# Fitting a nanobody to a strand and helices on a ParE-like toxin

This site asks a binder to handle two kinds of chemistry at once. A β-strand offers backbone hydrogen-bonding groups, while the neighbouring helices mix hydrophobic side chains with several lysines and an aspartate. The target is a ParE-like toxin domain protein from a bacterial type II toxin-antitoxin system, and the binder is a 122-residue nanobody. All structures and binding outcomes here are computed predictions, not measurements.

Target: MNKIIASNHFLKFKKKSPKKLQLEIDNEVKNIINNPEIGELKKGDLKTIRIYKFRYKAQFYLLSYEVKGKTLYLYLVGTHENYYKQLKRYLS

Starting nanobody: QVQLQESGGGLVQPGGSLRLSCSASGSNISSYTMGWYRQALGKQRELVANISDSGITLYIDSVKGRFTISRDNAKNMVYLQMNSLKPEDTAVYFCNAAEDLFGLLGSGSDYWGQGTQVTVSS

Numbering is sequential along each chain, with no antibody scheme. Initially, the binder's CDR2 pairs with the target strand around I4, and CDR3 lies against the helices near K14 and D26. Each step changes the running best, and only improvements are carried forward.

## 1. G106R/S107Y

In CDR3, G106 grazes target K14, while S107 hydrogen-bonds to K14, D26 and, through backbone, K19. The predicted outcome against the running best is a loss. R106 finds no steady partner, Y107 keeps only the K19 bond, and binder D100 now sits near the like-charged target D26. The larger side chains may displace the loop.

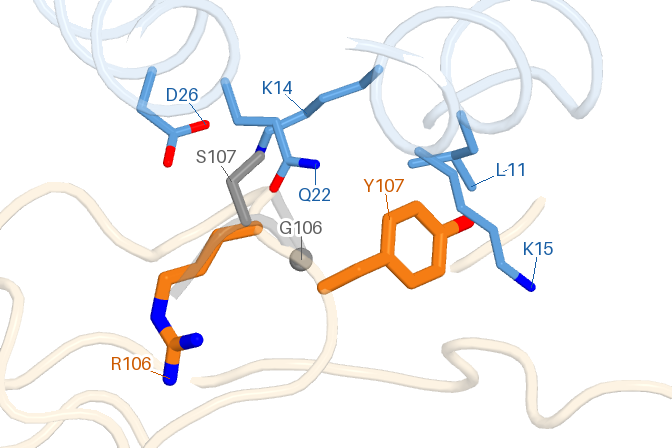
G106R/S107Y near target K14, K15 and D26, with old side chains gray, new ones orange and target residues blue. Throughout, dashed lines are the polar contacts of just the one model drawn; the text follows the consensus of the predictions, so the two can differ.

## 2. T57N/S107N

CDR2's T57 pairs backbone to backbone with target N2 and I4 and makes an extra hydrogen bond to N2, while S107 bonds to the helices. The changes yield a binder predicted to grip far less firmly. N57 keeps the pairing without the extra bond, and N107 only brushes K19. Both positions give up hydrogen bonds, so either could be responsible.

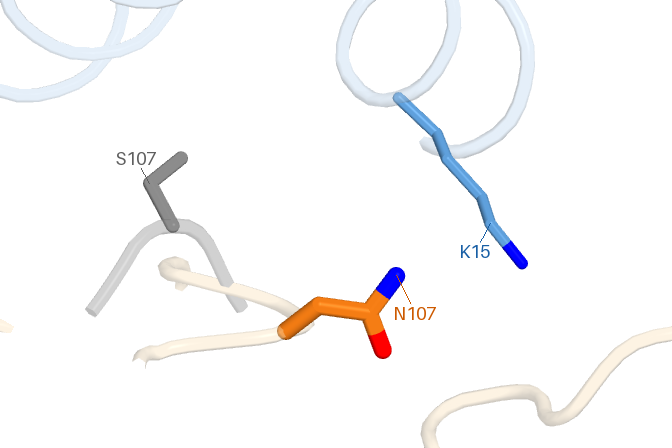
S107N beside target K15, with the old binder laid onto the new pose.

## 3. Y59A/F102M

CDR2's Y59 packs against target K3 and I5 and pairs with I4 and A6; CDR3's F102 rests on D26, N27 and K30. Predicted binding deteriorates sharply, and no reliable pose emerges. Removing an aromatic ring from each loop probably costs too much packing.

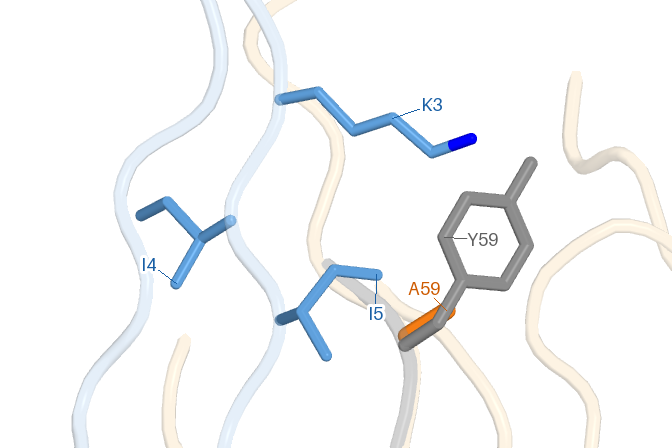
Y59A beside target K3, I4 and I5.

## 4. L105I

CDR3's L105 lies against target D26 and V29, with a backbone hydrogen bond to K14. If it becomes isoleucine, the complex is expected to form less readily. I105 contacts K14 and D26 but loses V29, and both its backbone bond and S107's bond to K14 disappear. In this pose, shape seems to matter as well as hydrophobicity.

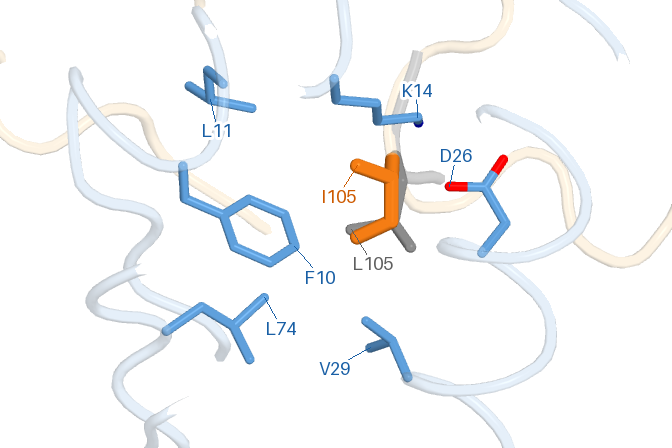
L105I among target F10, K14, D26 and V29.

## 5. T57S/F102L

T57 hydrogen-bonds to the target strand, and F102 covers target D26, N27 and K30. Against the running best, the predicted outcome is a wash. S57 preserves all of threonine's bonds, and L102 still reaches D26 and K30. A small hydroxyl and a sizeable hydrophobe apparently suffice, but the starting design stays.

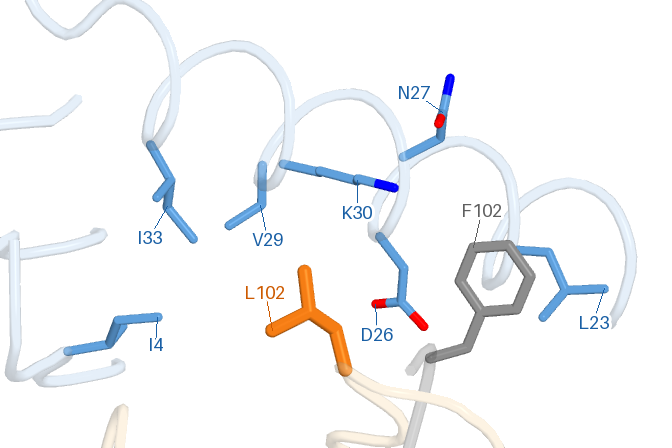
F102L near target D26, N27 and K30.

## 6. I56V/L105F

CDR2's I56 touches target I4, while L105 sits against D26 and V29. The resulting binder is predicted to hold the target much less firmly. V56 retains I4, but F105 leaves leucine's site and merely skims K19, Q22 and L23. That makes the ring the likelier culprit, though it is not tested alone.

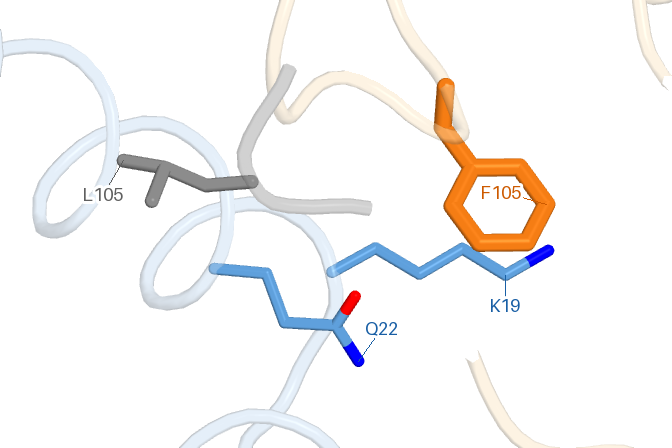
L105F near target K19 and Q22, with the old binder laid onto the new pose.

## 7. L58G/G106L

CDR2's L58 packs against target I4, and G106 lightly touches K14. Modelled binding falls steeply, leaving no dependable pose. Glycine may loosen the paired strand, and leucine may crowd CDR3, but the effects cannot be separated.

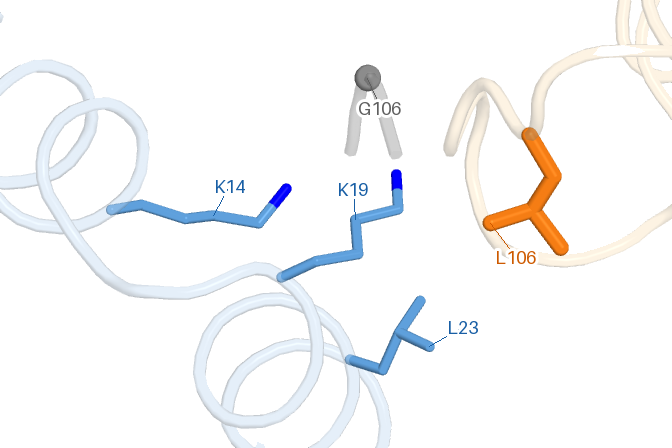
G106L near target K14, K19 and L23, with the variant laid onto the earlier pose.

## 8. S107W

S107 links CDR3 to target K14, K19 and D26. With tryptophan there, the complex is expected to form far less readily. The pose shifts, and W107 makes no lasting contact. A bulky indole seems a poor substitute for a small hydroxyl at this spot.

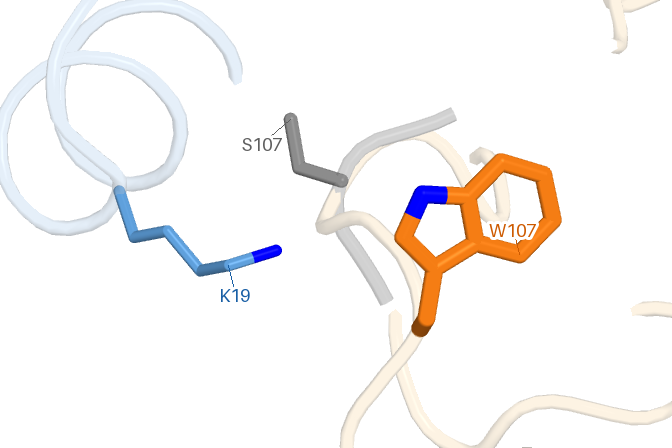
S107W near target K19, with the old binder laid onto the new pose.

## 9. D100G

CDR3's D100 has no steady contact with the target. The predicted outcome is a gain, and this variant becomes the running best. G100 makes no steady contact either, so the effect is presumably indirect. Glycine may free the loop, or remove repulsion from target D26, which D100 approached in step 1.

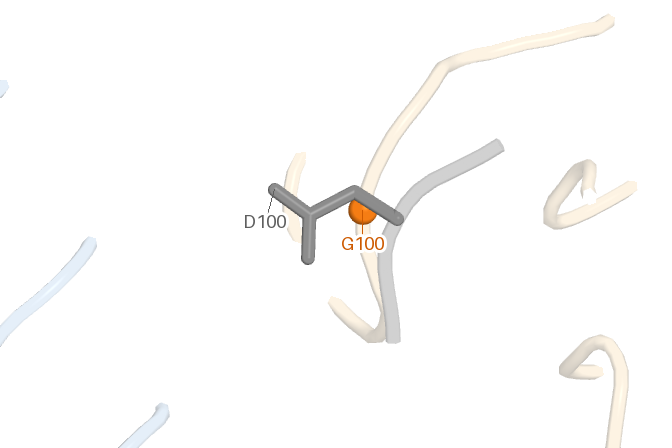
D100G, with no target residue close enough to draw.

## 10. Y59V/L105G

Y59 covers target K3 and I5, and in the D100G design L105 rests on K14. The changes give a binder with a much weaker predicted grip. V59 keeps the backbone pairing but loses the side-chain packing, and G105 has no steady contact. Strand pairing, even with a new contact between binder I56 and target I33, apparently cannot compensate.

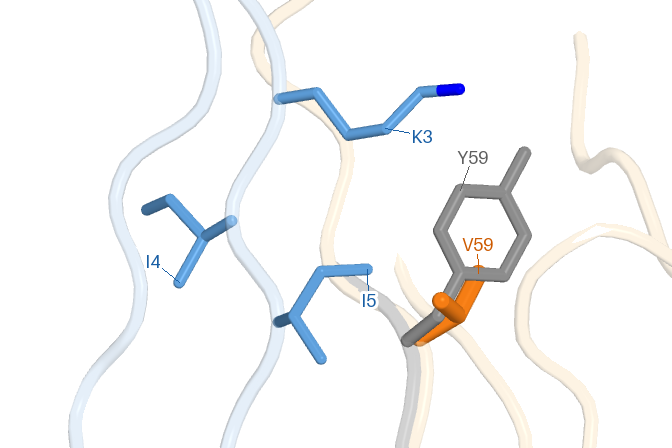
Y59V beside target K3, I4 and I5.

## 11. L105R

L105 lies against target K14. With arginine in its place, predicted binding deteriorates. R105 loses that packing and brings a positive charge close to target K15, so repulsion is a plausible cause.

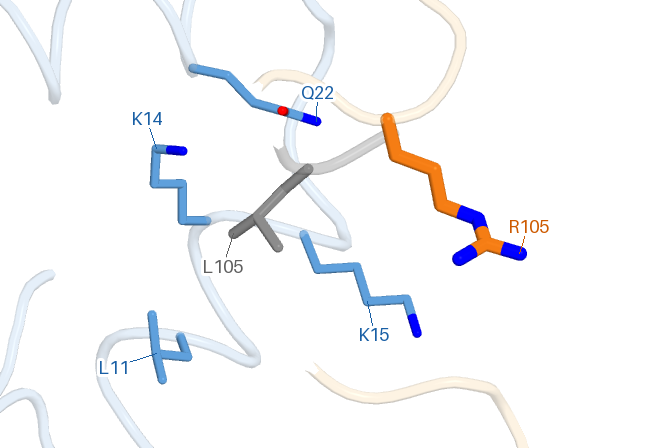
L105R near target K14 and K15.

## 12. L58F/Y59V

L58 now contacts target I4 and A6, while Y59 covers K3 and I5. With both changed, the complex is expected to form far less readily, and no convincing pose appears. Y59V is shared with step 10, which casts suspicion on losing tyrosine without clearing F58.

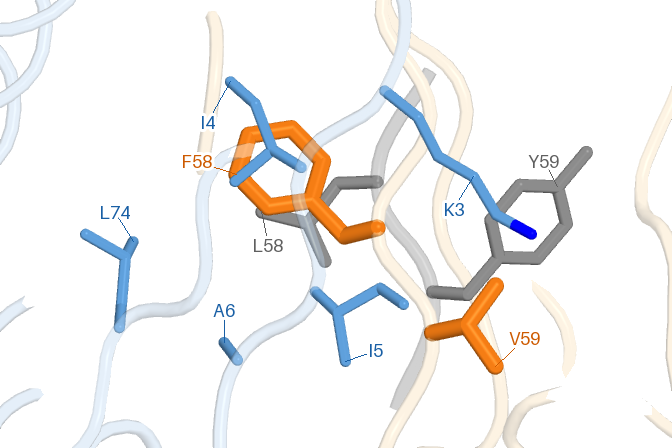
L58F/Y59V along target K3, I4, I5 and A6.

## 13. L58V/Y59P

Here again L58 and Y59 pack along the target strand, with Y59's backbone bonded to I4 and A6. The predicted outcome is a large loss, with no settled pose. Proline lacks the amide hydrogen used in strand pairing, so it probably disrupts the backbone bonds as well as removing the ring.

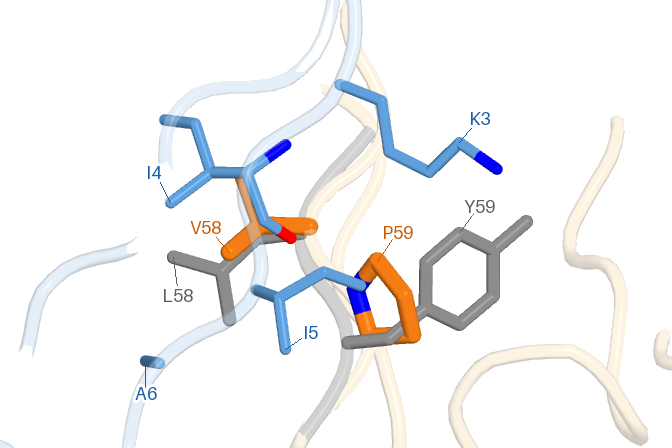
L58V/Y59P along target K3 to A6, with the variant laid onto the earlier pose.

## 14. G103S

CDR3's G103 has no steady target partner. Serine yields a binder predicted to grip about as firmly, so the change is not kept. S103 also makes no lasting contact, suggesting room for a small side chain but little use for it.

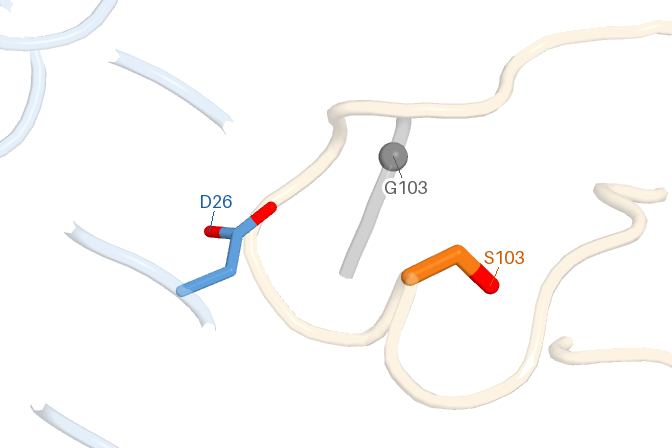
G103S near target D26.

## 15. S107N

In the running best, S107 only grazes target K19. Predicted binding declines with asparagine, which has no steady contact. So small a contact change explains little, though serine may help shape the loop.

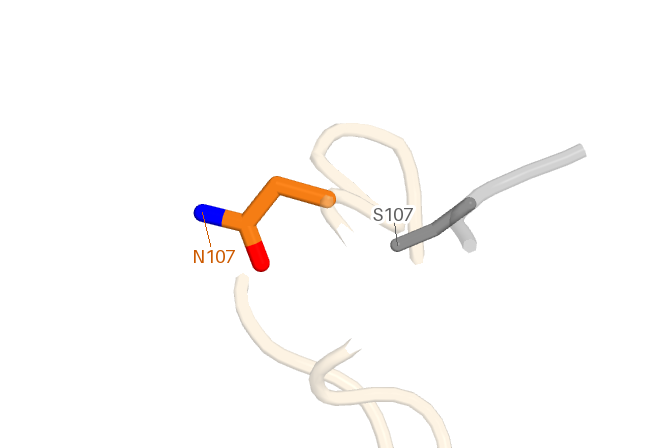
S107N with the old binder laid onto the new pose and no target residue close enough to draw.

## 16. G103Y

G103 again starts without a steady contact. If it becomes tyrosine, the complex is expected to form less readily. Y103 gains no partner, so contacts offer no explanation. Since serine is tolerated, bulk within the loop is a possible cause.

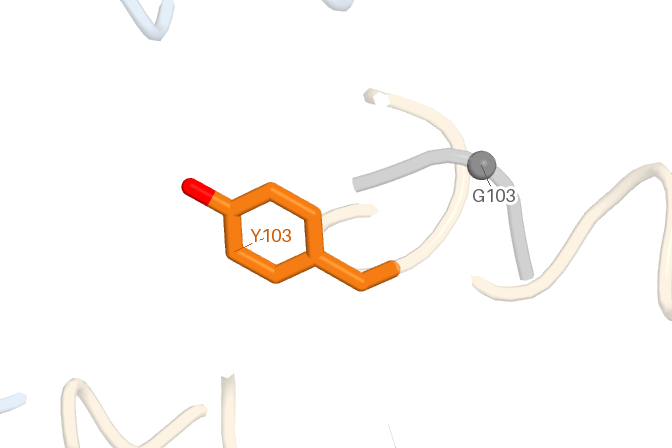
G103Y with the old binder laid onto the new pose and no target residue close enough to draw.

## 17. T57L/S107R

T57 pairs with target N2 and I4, and S107 brushes K19. The predicted outcome against the running best is a loss. L57 keeps the pairing and adds packing on K3 but forfeits the extra bond to N2, while R107 hardly touches K19. The missing hydroxyl or the added bulk and charge could be responsible.

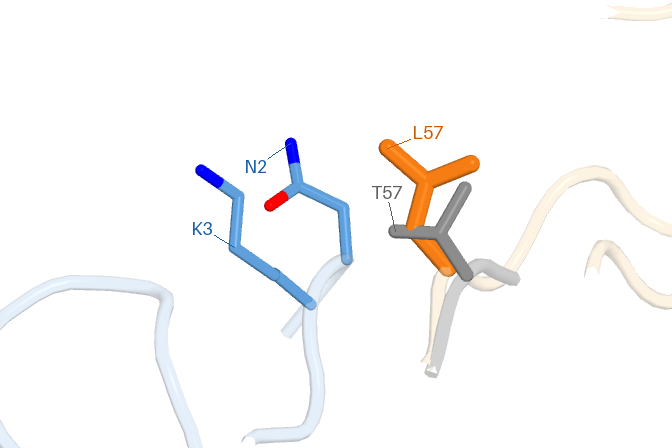
T57L beside target N2 and K3.

## 18. L101F/F102L

CDR3's L101 rests on target K30, and F102 now only skims I4, D26 and I33. The swap yields a binder predicted to grip more firmly, and it becomes the running best.

The pose shifts. F101 packs against target I4, D26, K30 and I33, and L102 against F10, K14, D26 and V29. Both make backbone hydrogen bonds with D26, and G103 adds one with K14. Filling this hydrophobic surface probably outweighs the contacts that binder D61 and L105 give up. F102L accompanied a wash in step 5, but in a different background, so neither change earns the credit alone.

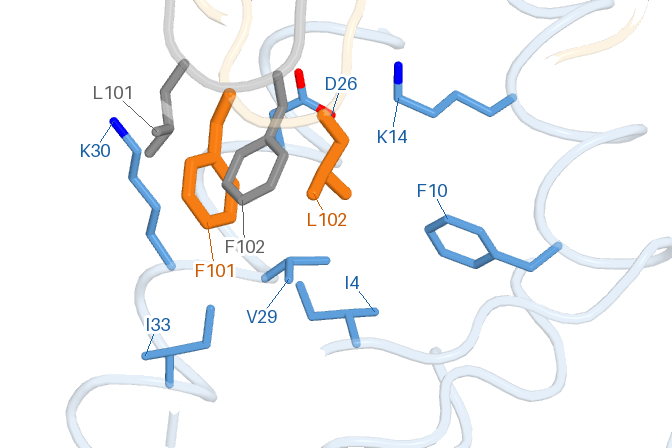
L101F/F102L among target I4, F10, K14, D26, V29, K30 and I33.

## 19. L105V

In the new pose, L105 makes a backbone hydrogen bond with target Q22. Predicted binding holds steady with valine, so leucine stays. V105 keeps that bond and touches K15, while F101 loses target I4. Side-chain shape seems less critical here now that L102 occupies the site by D26 and V29.

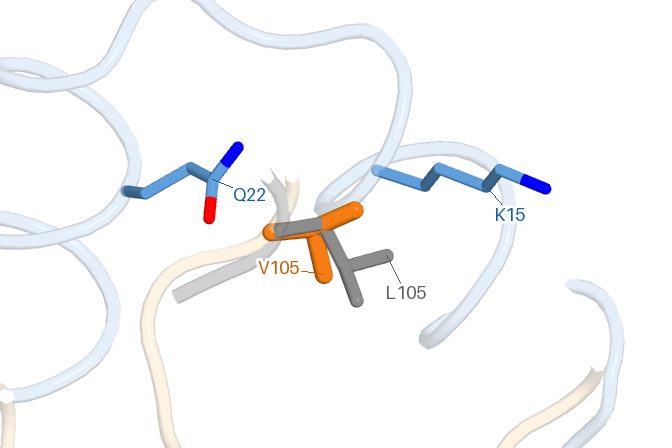
L105V near target K15 and Q22.

## What this target asks of a binder

The best design carries D100G/L101F/F102L and is predicted to bind far better than the start, with a confidently modelled interface.

Final nanobody: QVQLQESGGGLVQPGGSLRLSCSASGSNISSYTMGWYRQALGKQRELVANISDSGITLYIDSVKGRFTISRDNAKNMVYLQMNSLKPEDTAVYFCNAAEGFLGLLGSGSDYWGQGTQVTVSS

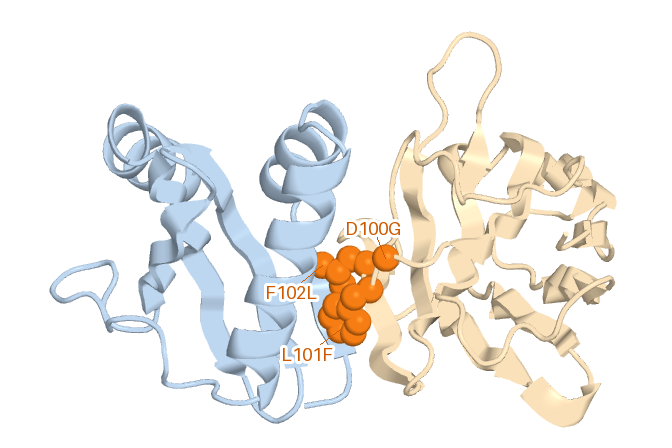
The final complex, with the target pale blue, the binder pale orange and changed side chains as orange spheres.

The predictions favor a CDR2 that pairs with target N2, I4 and A6. They point to a small hydroxyl at binder position 57, hydrophobes at 56 and 58, and tyrosine at 59 over target K3 and I5, although these positions were only changed in pairs. The framework adds support, with binder L47 and I60 on target L11, Q44 bonded to K15, and K64 on I5.

In CDR3, they favor glycine at 100, followed by phenylalanine and leucine against the surface lined by target I4, F10, V29 and I33, with backbone bonds to K14, Q22 and D26. Position 103 does best small, 105 as leucine or, in the final pose, valine, and 107 as serine. They disfavor stripping side chains from CDR2 or putting proline in its strand, adding bulk at 103 or 107, and placing positive charge beside target K15.